# A nanobody against a gammaproteobacterial carrier domain

The surface this nanobody covered was mostly helical, formed by the target's N-terminal and C-terminal helices and the loops beside them. The target was a carrier domain-containing protein from Gammaproteobacteria. All structures and outcomes here are computed predictions, and none comes from an experiment.

Target sequence: MDKLINTHWQWLENQIQLIRTYSGITHCLTMNSTLIEDIHIDSLEMLELISSIEQYTKQSLRDDIWMNWNNLQDIVNYLVKVNE

Starting nanobody: QVQLVESGGGSAQPGGSLRLSCAVSGSHFYILGMGWFRQAPGKQRELVARIESVDGETNYADSVKGRFTISRDNGWNTVYLQSNSLKPEDSAVYYCNVELIDLETDEEEDYWGQGTQVTVSS

Numbering runs sequentially along each chain, without an antibody scheme. In the starting model, CDR3 lay along target Asp2, Ile5, Asn6 and Trp9, CDR2 met target Gln73, Asn77, Val80 and Lys81, and CDR1 sat between them, near target Met31. Every change was made in the nanobody, and each mutant was built on and compared with the best design so far, the incumbent.

## 1. L103Y

L103Y, in CDR3, was predicted to be tolerated, without gain, and the starting design stayed. The leucine had packed against target Trp9 and Met31, its backbone hydrogen-bonded to Asn6. Tyrosine instead lay against Thr30 and Met31 and bonded to the Met31 backbone, while nanobody Asp106 lost its bond to target Asn6. The new contacts apparently just offset the old.

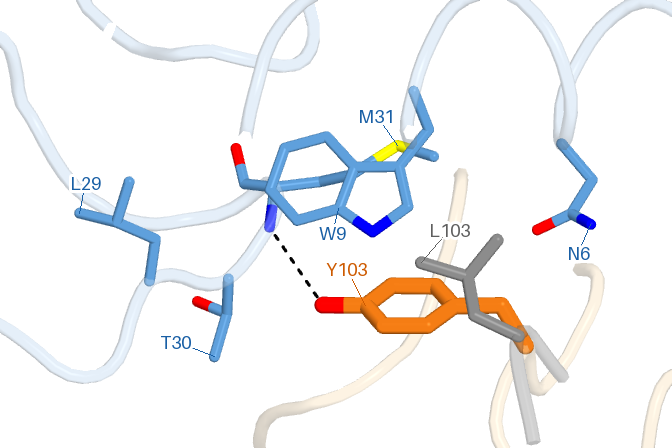
L103Y near target Asn6, Trp9, Thr30 and Met31, with the old side chain gray, the new one orange and target residues blue. In every panel, a dashed line is a polar contact in that particular model; the description keeps to bonds found in a majority of the models.

## 2. Y30M

The CDR1 change Y30M ranked worse. The tyrosine had nestled among target Ile5, Met31, Gln73, Val76 and Asn77, hydrogen-bonding to the last. Methionine gave no reliable docked model. Although hydrophobic, it has neither a flat ring nor a hydroxyl, and this site may need one or both.

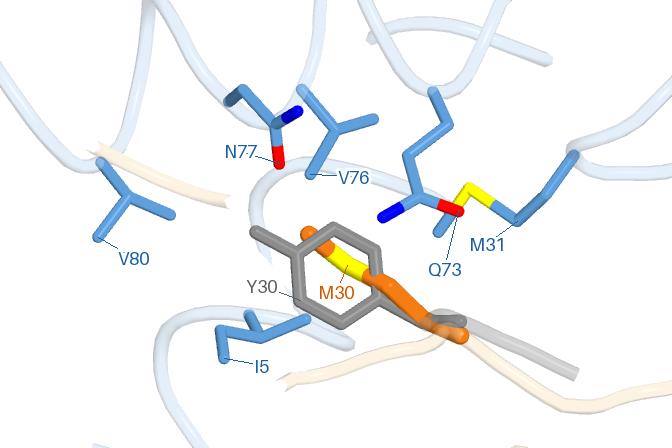
Y30M among target Ile5, Met31, Gln73, Val76 and Asn77.

## 3. G26S/F29W/Y30S/D106P

With G26S/F29W/Y30S/D106P the mutant ranked far worse and could not be docked convincingly. Nanobody Gly26 and Phe29 had only grazed the target loop at Met31 and Asn32. Serine gave up the ring at position 30, and proline removed the carboxylate that had bonded to target Asn6. Either loss could have mattered.

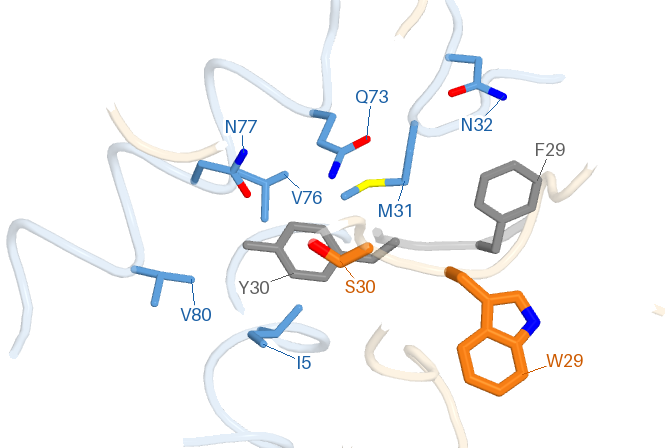
Y30S and F29W near target Ile5, Met31, Asn32, Gln73 and Asn77.

## 4. I31L/D106V

I31L/D106V was predicted to be damaging, and its binding mode was uncertain. Nanobody Ile31 had touched target Gln73 and bonded to it through the backbone, an arrangement that a differently branched side chain might disturb. Valine could not reproduce the side-chain bond from nanobody Asp106 to target Asn6. The two effects could not be separated.

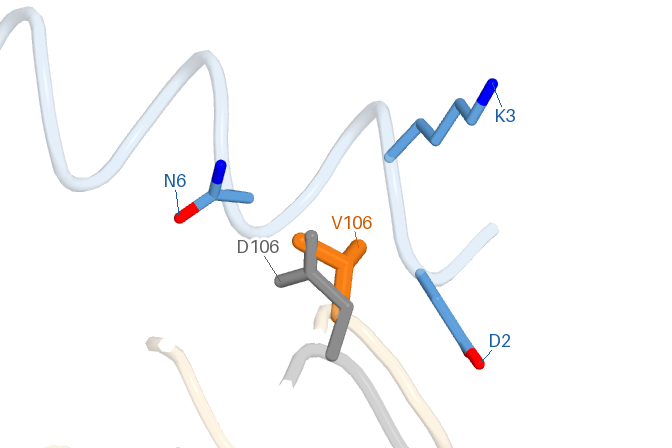
D106V beside target Asp2, Lys3 and Asn6.

## 5. H28I/Y30G/M34V/V54G

H28I/Y30G/M34V/V54G ranked much worse, with no trustworthy pose. Nanobody His28 and Met34 had made little or no contact. The glycines, however, stripped away both the Tyr30 ring and the CDR2 valine that had covered target Val80 and Lys81, so lost packing was the likeliest explanation.

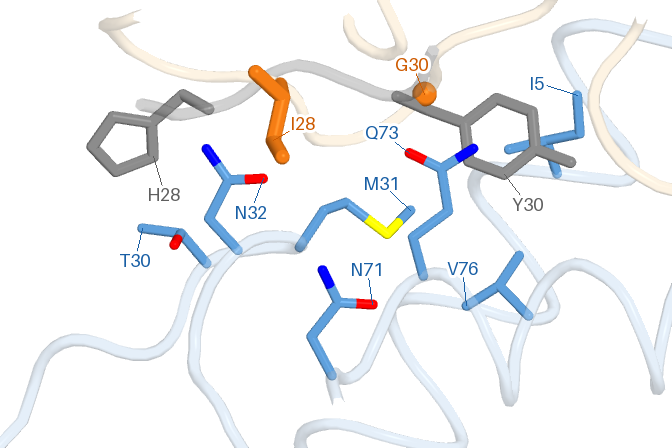
Y30G and H28I laid onto the incumbent's pose, near target Ile5, Thr30, Met31, Gln73 and Val76.

## 6. I101F/E108R

The modelled interaction got stronger with I101F/E108R, and this CDR3 mutant became the incumbent. Nanobody Glu108 had held a negative charge close to target Asp2, whereas arginine packed against that aspartate and formed a salt bridge. Phenylalanine kept the isoleucine's contacts with target Asp2 and Ile5, and the nanobody's own Asn77 gained a hydrogen bond to target Asn32. Turning repulsion into attraction was an appealing explanation, but neither change was tried alone.

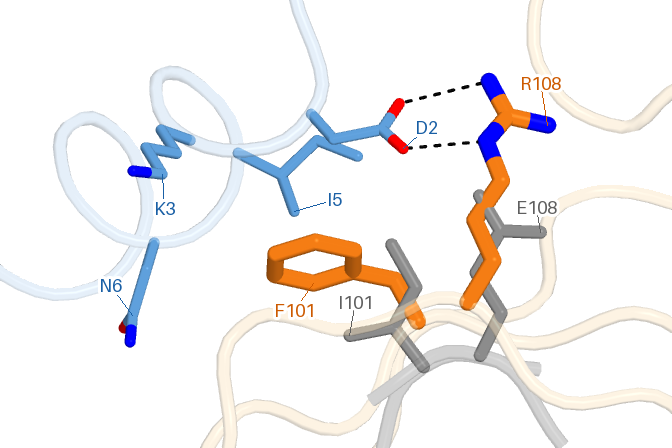
I101F and E108R beside target Asp2, Lys3, Ile5 and Asn6.

## 7. F29W/F101S

F29W/F101S weakened the modelled interaction. Tryptophan, like the phenylalanine before it, only skimmed the target. Serine at 101 hydrogen-bonded to target Asp2 but gave up the packing on Asp2 and Ile5. Nanobody Leu103 and Asp106 also lost their bonds to target Asn6, and the new bond to target Asn32 disappeared. A bulky residue at 101 may help seat CDR3.

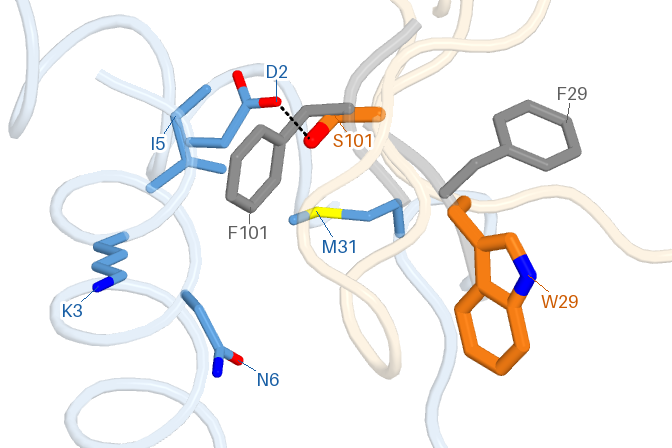
F101S and F29W near target Asp2, Ile5, Asn6 and Met31.

## 8. Y30S

On its own, Y30S was predicted to be damaging. Serine found a hydrogen bond to target Gln73, but the tyrosine's packing from Ile5 and Met31 across to Val76 was gone, along with its bond to Asn77. A small polar group evidently could not stand in for a ring spanning both helices.

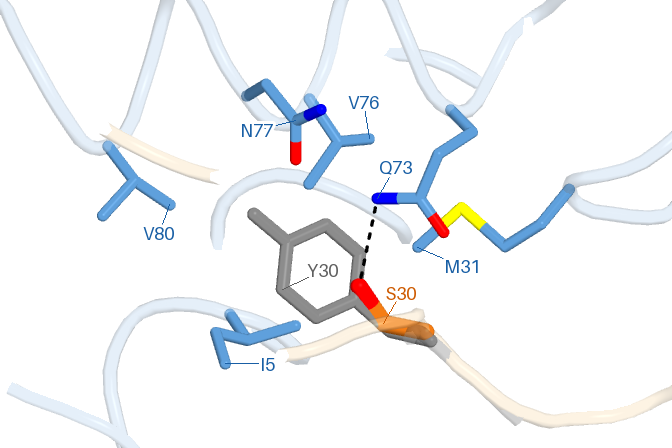
Y30S among target Ile5, Met31, Gln73, Val76 and Asn77.

## 9. Y30D/F101V

Y30D/F101V ranked far worse and yielded no dependable complex. Aspartate put a charge where the ring had met target Ile5, Met31 and Val76, and burying it there would probably be costly. Valine also shrank the neighbouring side chain over target Asp2 and Ile5.

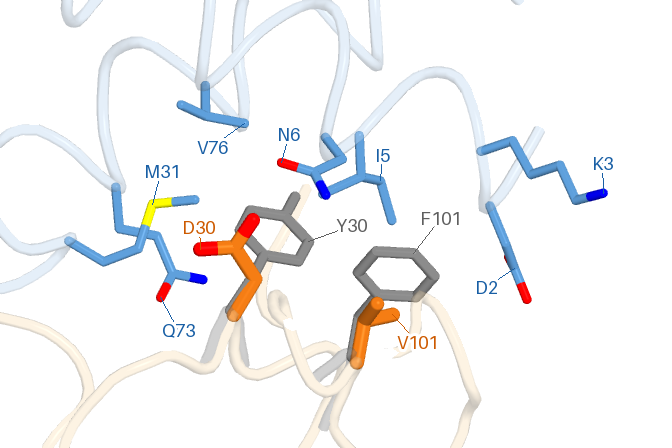
Y30D and F101V laid onto the incumbent's pose, near target Asp2, Ile5, Met31, Gln73 and Val76.

## 10. L32I

L32I, in CDR1, was predicted to be advantageous and was carried forward. The leucine had only brushed target Ile5, and isoleucine made no persistent contact, so direct packing did not explain the gain. Nanobody Ser53 gained a hydrogen bond to target Asn77, perhaps because the β-branched residue subtly repositioned the loops.

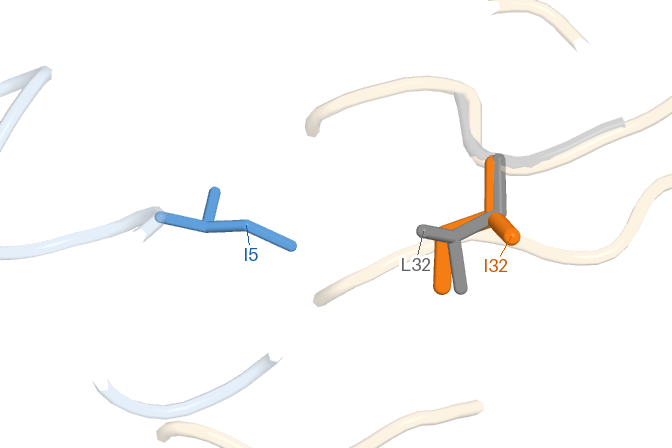
L32I near target Ile5.

## 11. F29I/S53R/V54P/F101W

The mutant F29I/S53R/V54P/F101W ranked far below the incumbent, and its placement was unresolved. Nanobody Ser53 had bonded to target Asn77 through both backbone and side chain, with Val54 resting on target Val80 and Lys81. A long arginine beside a rigid proline could have distorted that turn, while tryptophan at 101 may have crowded target Asp2 and Ile5. Position 29 had made little contact.

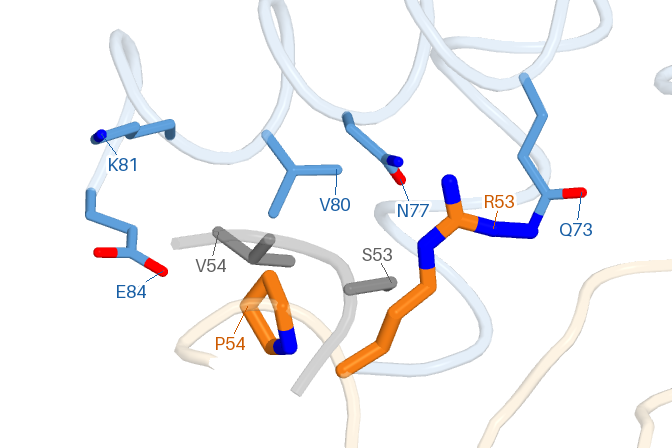
S53R and V54P near target Gln73, Asn77, Val80, Lys81 and Glu84.

## 12. V54D/F101I

V54D/F101I made the modelled interaction much weaker. Aspartate left target Val80 and Lys81 and only grazed Asn77, and isoleucine kept target Asp2 but lost Ile5. Nanobody Ser53, Trp76 and Arg108 each lost a contact, although nanobody Asn74 now reached target Asn70. A short carboxylate probably suited neither hydrophobic Val80 nor the nearby target Glu84, though the change at 101 may have shared the blame.

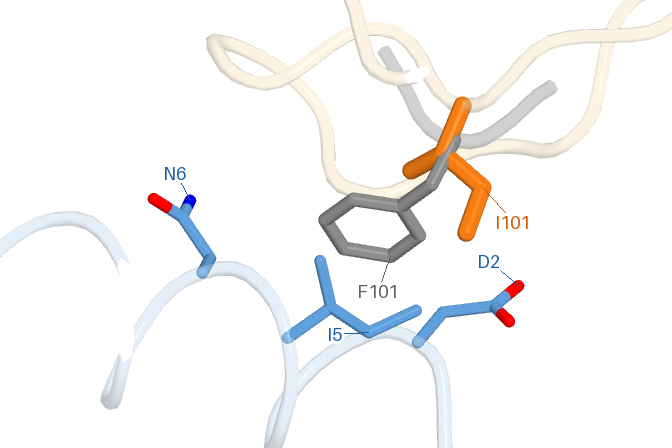
F101I beside target Asp2, Ile5 and Asn6.

## 13. Y30T/I31K/F101N/D106H

Y30T/I31K/F101N/D106H was predicted to be severely damaging, and no credible pose emerged. Both rings that had covered target Ile5 became small polar residues. The mutant also placed a charge beside target Gln73 and replaced the aspartate bonded to target Asn6, too many disturbances to single one out.

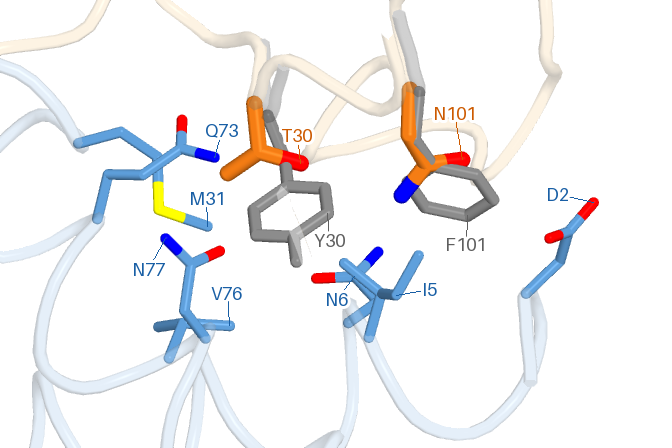
Y30T and F101N laid onto the incumbent's pose, near target Asp2, Ile5, Met31, Gln73 and Asn77.

## 14. Y30F/R108L

Y30F/R108L ranked worse. Phenylalanine preserved the tyrosine's packing but not its hydrogen bond to target Asn77, and leucine still touched target Asp2 but could not form the salt bridge. Nanobody Trp76 also came away from target Gln73. With so much packing intact, the missing polar interactions were the probable cause, in unknown proportion.

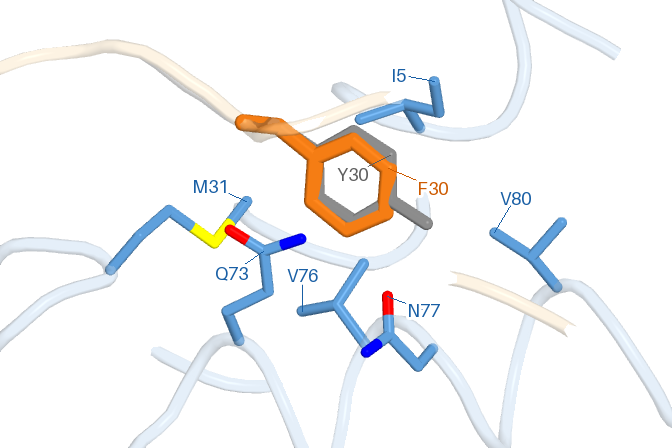
Y30F among target Ile5, Met31, Gln73, Val76 and Asn77.

## 15. Y30F/I31V/V54G/F101I

With Y30F/I31V/V54G/F101I the modelled interaction got far weaker. Phenylalanine again packed without bonding to target Asn77, and valine kept only the backbone bond to target Gln73. Glycine lost target Val80 and Lys81, and isoleucine lost target Ile5. Nanobody His28 gained contacts with target Trp9, Thr30 and Met31, while nanobody Ser53, Gly75 and Trp76 lost some of theirs, suggesting a shift away from the C-terminal helix.

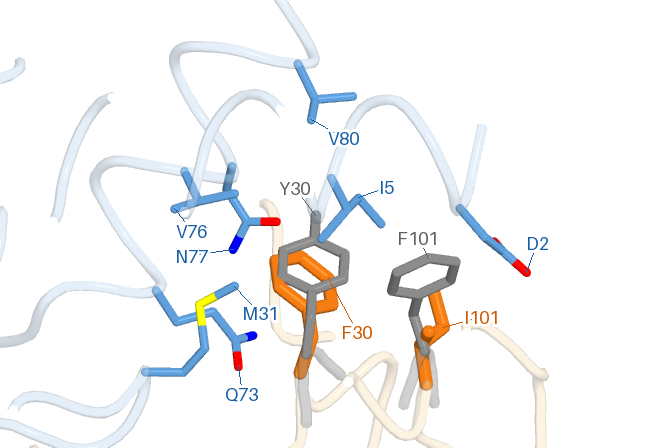
Y30F and F101I near target Asp2, Ile5, Met31, Gln73, Val76 and Asn77.

## 16. F29H

F29H was predicted to be tolerated, ranking about level with the incumbent, which was retained. Both rings merely brushed target Met31, and histidine also grazed Gln73. Nanobody His28 picked up target Thr30, while nanobody Ser53 lost a bond to target Asn77 and Trp76 left target Gln73. Position 29 seemed peripheral enough to accept a more polar ring.

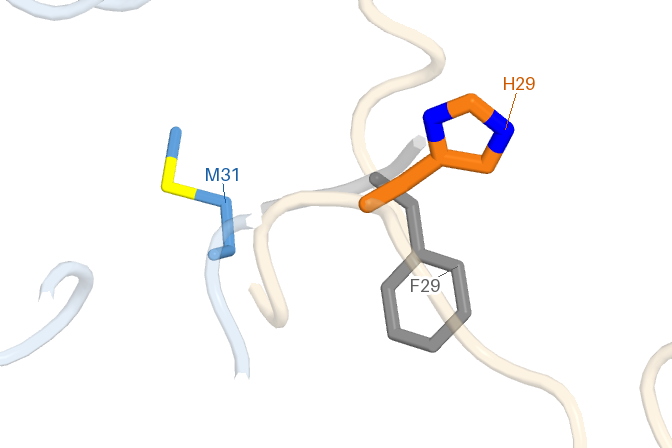
F29H beside target Met31.

## 17. H28G/M34L/S53A/V54K

H28G/M34L/S53A/V54K ranked better and replaced the incumbent. Lysine at 54 kept the valine's contact with target Val80 and reached Glu84 to form a salt bridge, while nanobody Asp55 took over the packing on target Lys81. Alanine at 53 retained the backbone bond to target Asn77 despite losing the hydroxyl. Positions 28 and 34 made no lasting contact before or after, although nanobody Ser27 now met target Thr30. Lysine's aliphatic stem and charged tip plausibly suited this patch, but its contribution was not isolated.

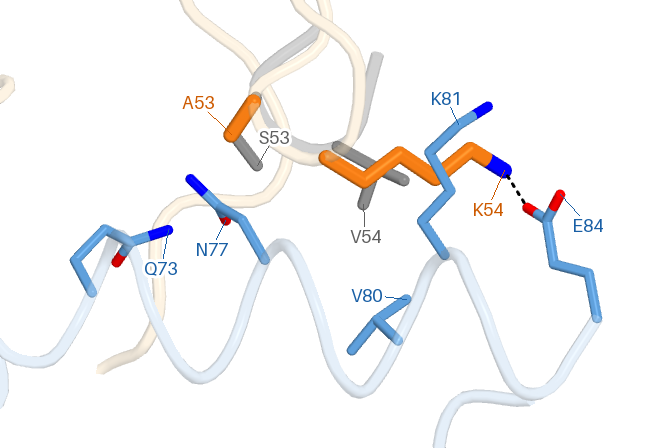
V54K and S53A near target Asn77, Val80, Lys81 and Glu84.

## 18. I31T/F101W/L103T/D106S

I31T/F101W/L103T/D106S ranked far worse, leaving no well-defined complex. Nanobody Leu103 had lain against target Asn6, Trp9 and Met31, which a small polar threonine would probably cover poorly. The mutant also enlarged the ring over target Ile5, shortened the side chain bonded to target Asn6 and altered the residue anchored to target Gln73. Any of these could have contributed.

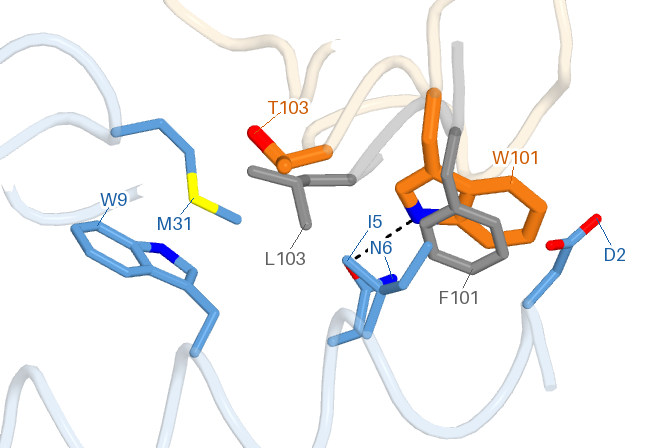
F101W and L103T near target Asp2, Ile5, Asn6, Trp9 and Met31.

## 19. F29I/R108I

F29I/R108I was predicted to be damaging. Position 29 remained marginal, while isoleucine at 108 touched target Asp2 without the salt bridge. Nanobody Ile31 and Phe101 gained packing on target Gln73 and Asn6, respectively, and nanobody Ser27 lost target Thr30. As with the leucine mutant, the result pointed to the charge at 108, though a second change was again present.

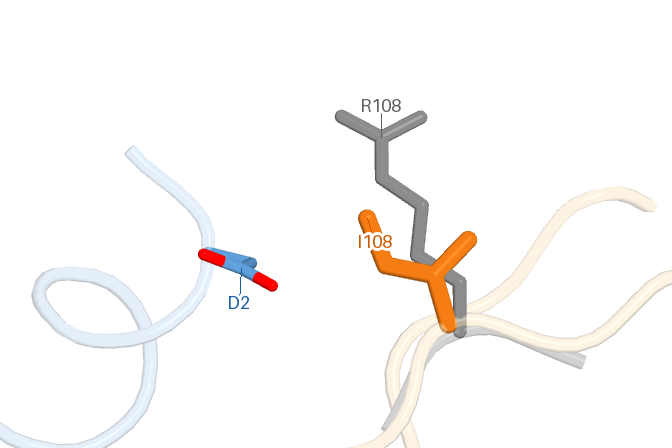
R108I beside target Asp2.

## The best design and what the target wants

The best design came from mutant 17 and combined I101F/E108R, L32I and H28G/M34L/S53A/V54K. It ranked far better than the start, and its interface was predicted with confidence.

Final nanobody: QVQLVESGGGSAQPGGSLRLSCAVSGSGFYIIGLGWFRQAPGKQRELVARIEAKDGETNYADSVKGRFTISRDNGWNTVYLQSNSLKPEDSAVYYCNVELFDLETDEREDYWGQGTQVTVSS

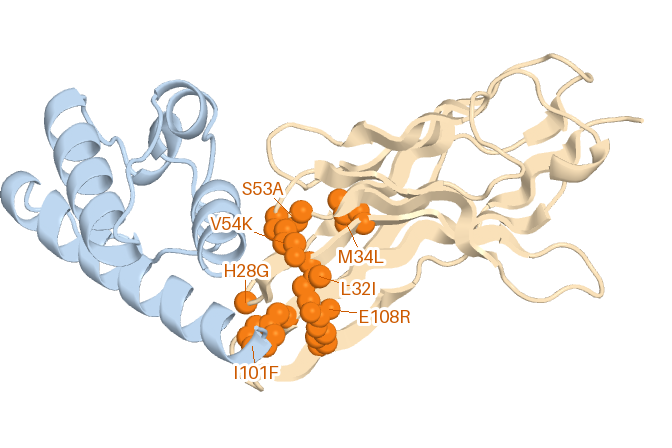
The final complex, with the target pale blue, the nanobody pale orange and side chains that differ from the start as orange spheres.

The predictions favored a hydrophobic centre with positive charges on either side. At the centre, they favored tyrosine at nanobody position 30, its ring against target Ile5, Met31 and Val76 and its hydroxyl bonded to Asn77. Phenylalanine at 101 helped cover target Ile5. On the flanks, they favored arginine at 108 facing target Asp2 and lysine at 54 reaching over target Val80 to Glu84, although the evidence for 54, 101 and 108 came from combined changes.

The best model also kept nanobody Leu103 on target Trp9 and Met31, Asp106 bonded to target Asn6, and backbone bonds from Ile31 and Ala53 to target Gln73 and Asn77. Framework Gly75 and Trp76 added bonds to target Asn71 and Asp74. Isoleucine was preferred to leucine at nanobody position 32, apparently indirectly, while histidine at 29 and tyrosine at 103 were tolerated.

The predictions argued against replacing Tyr30, against small or polar residues at 101, against glycine or aspartate at 54, and against an acidic or purely hydrophobic side chain opposite target Asp2.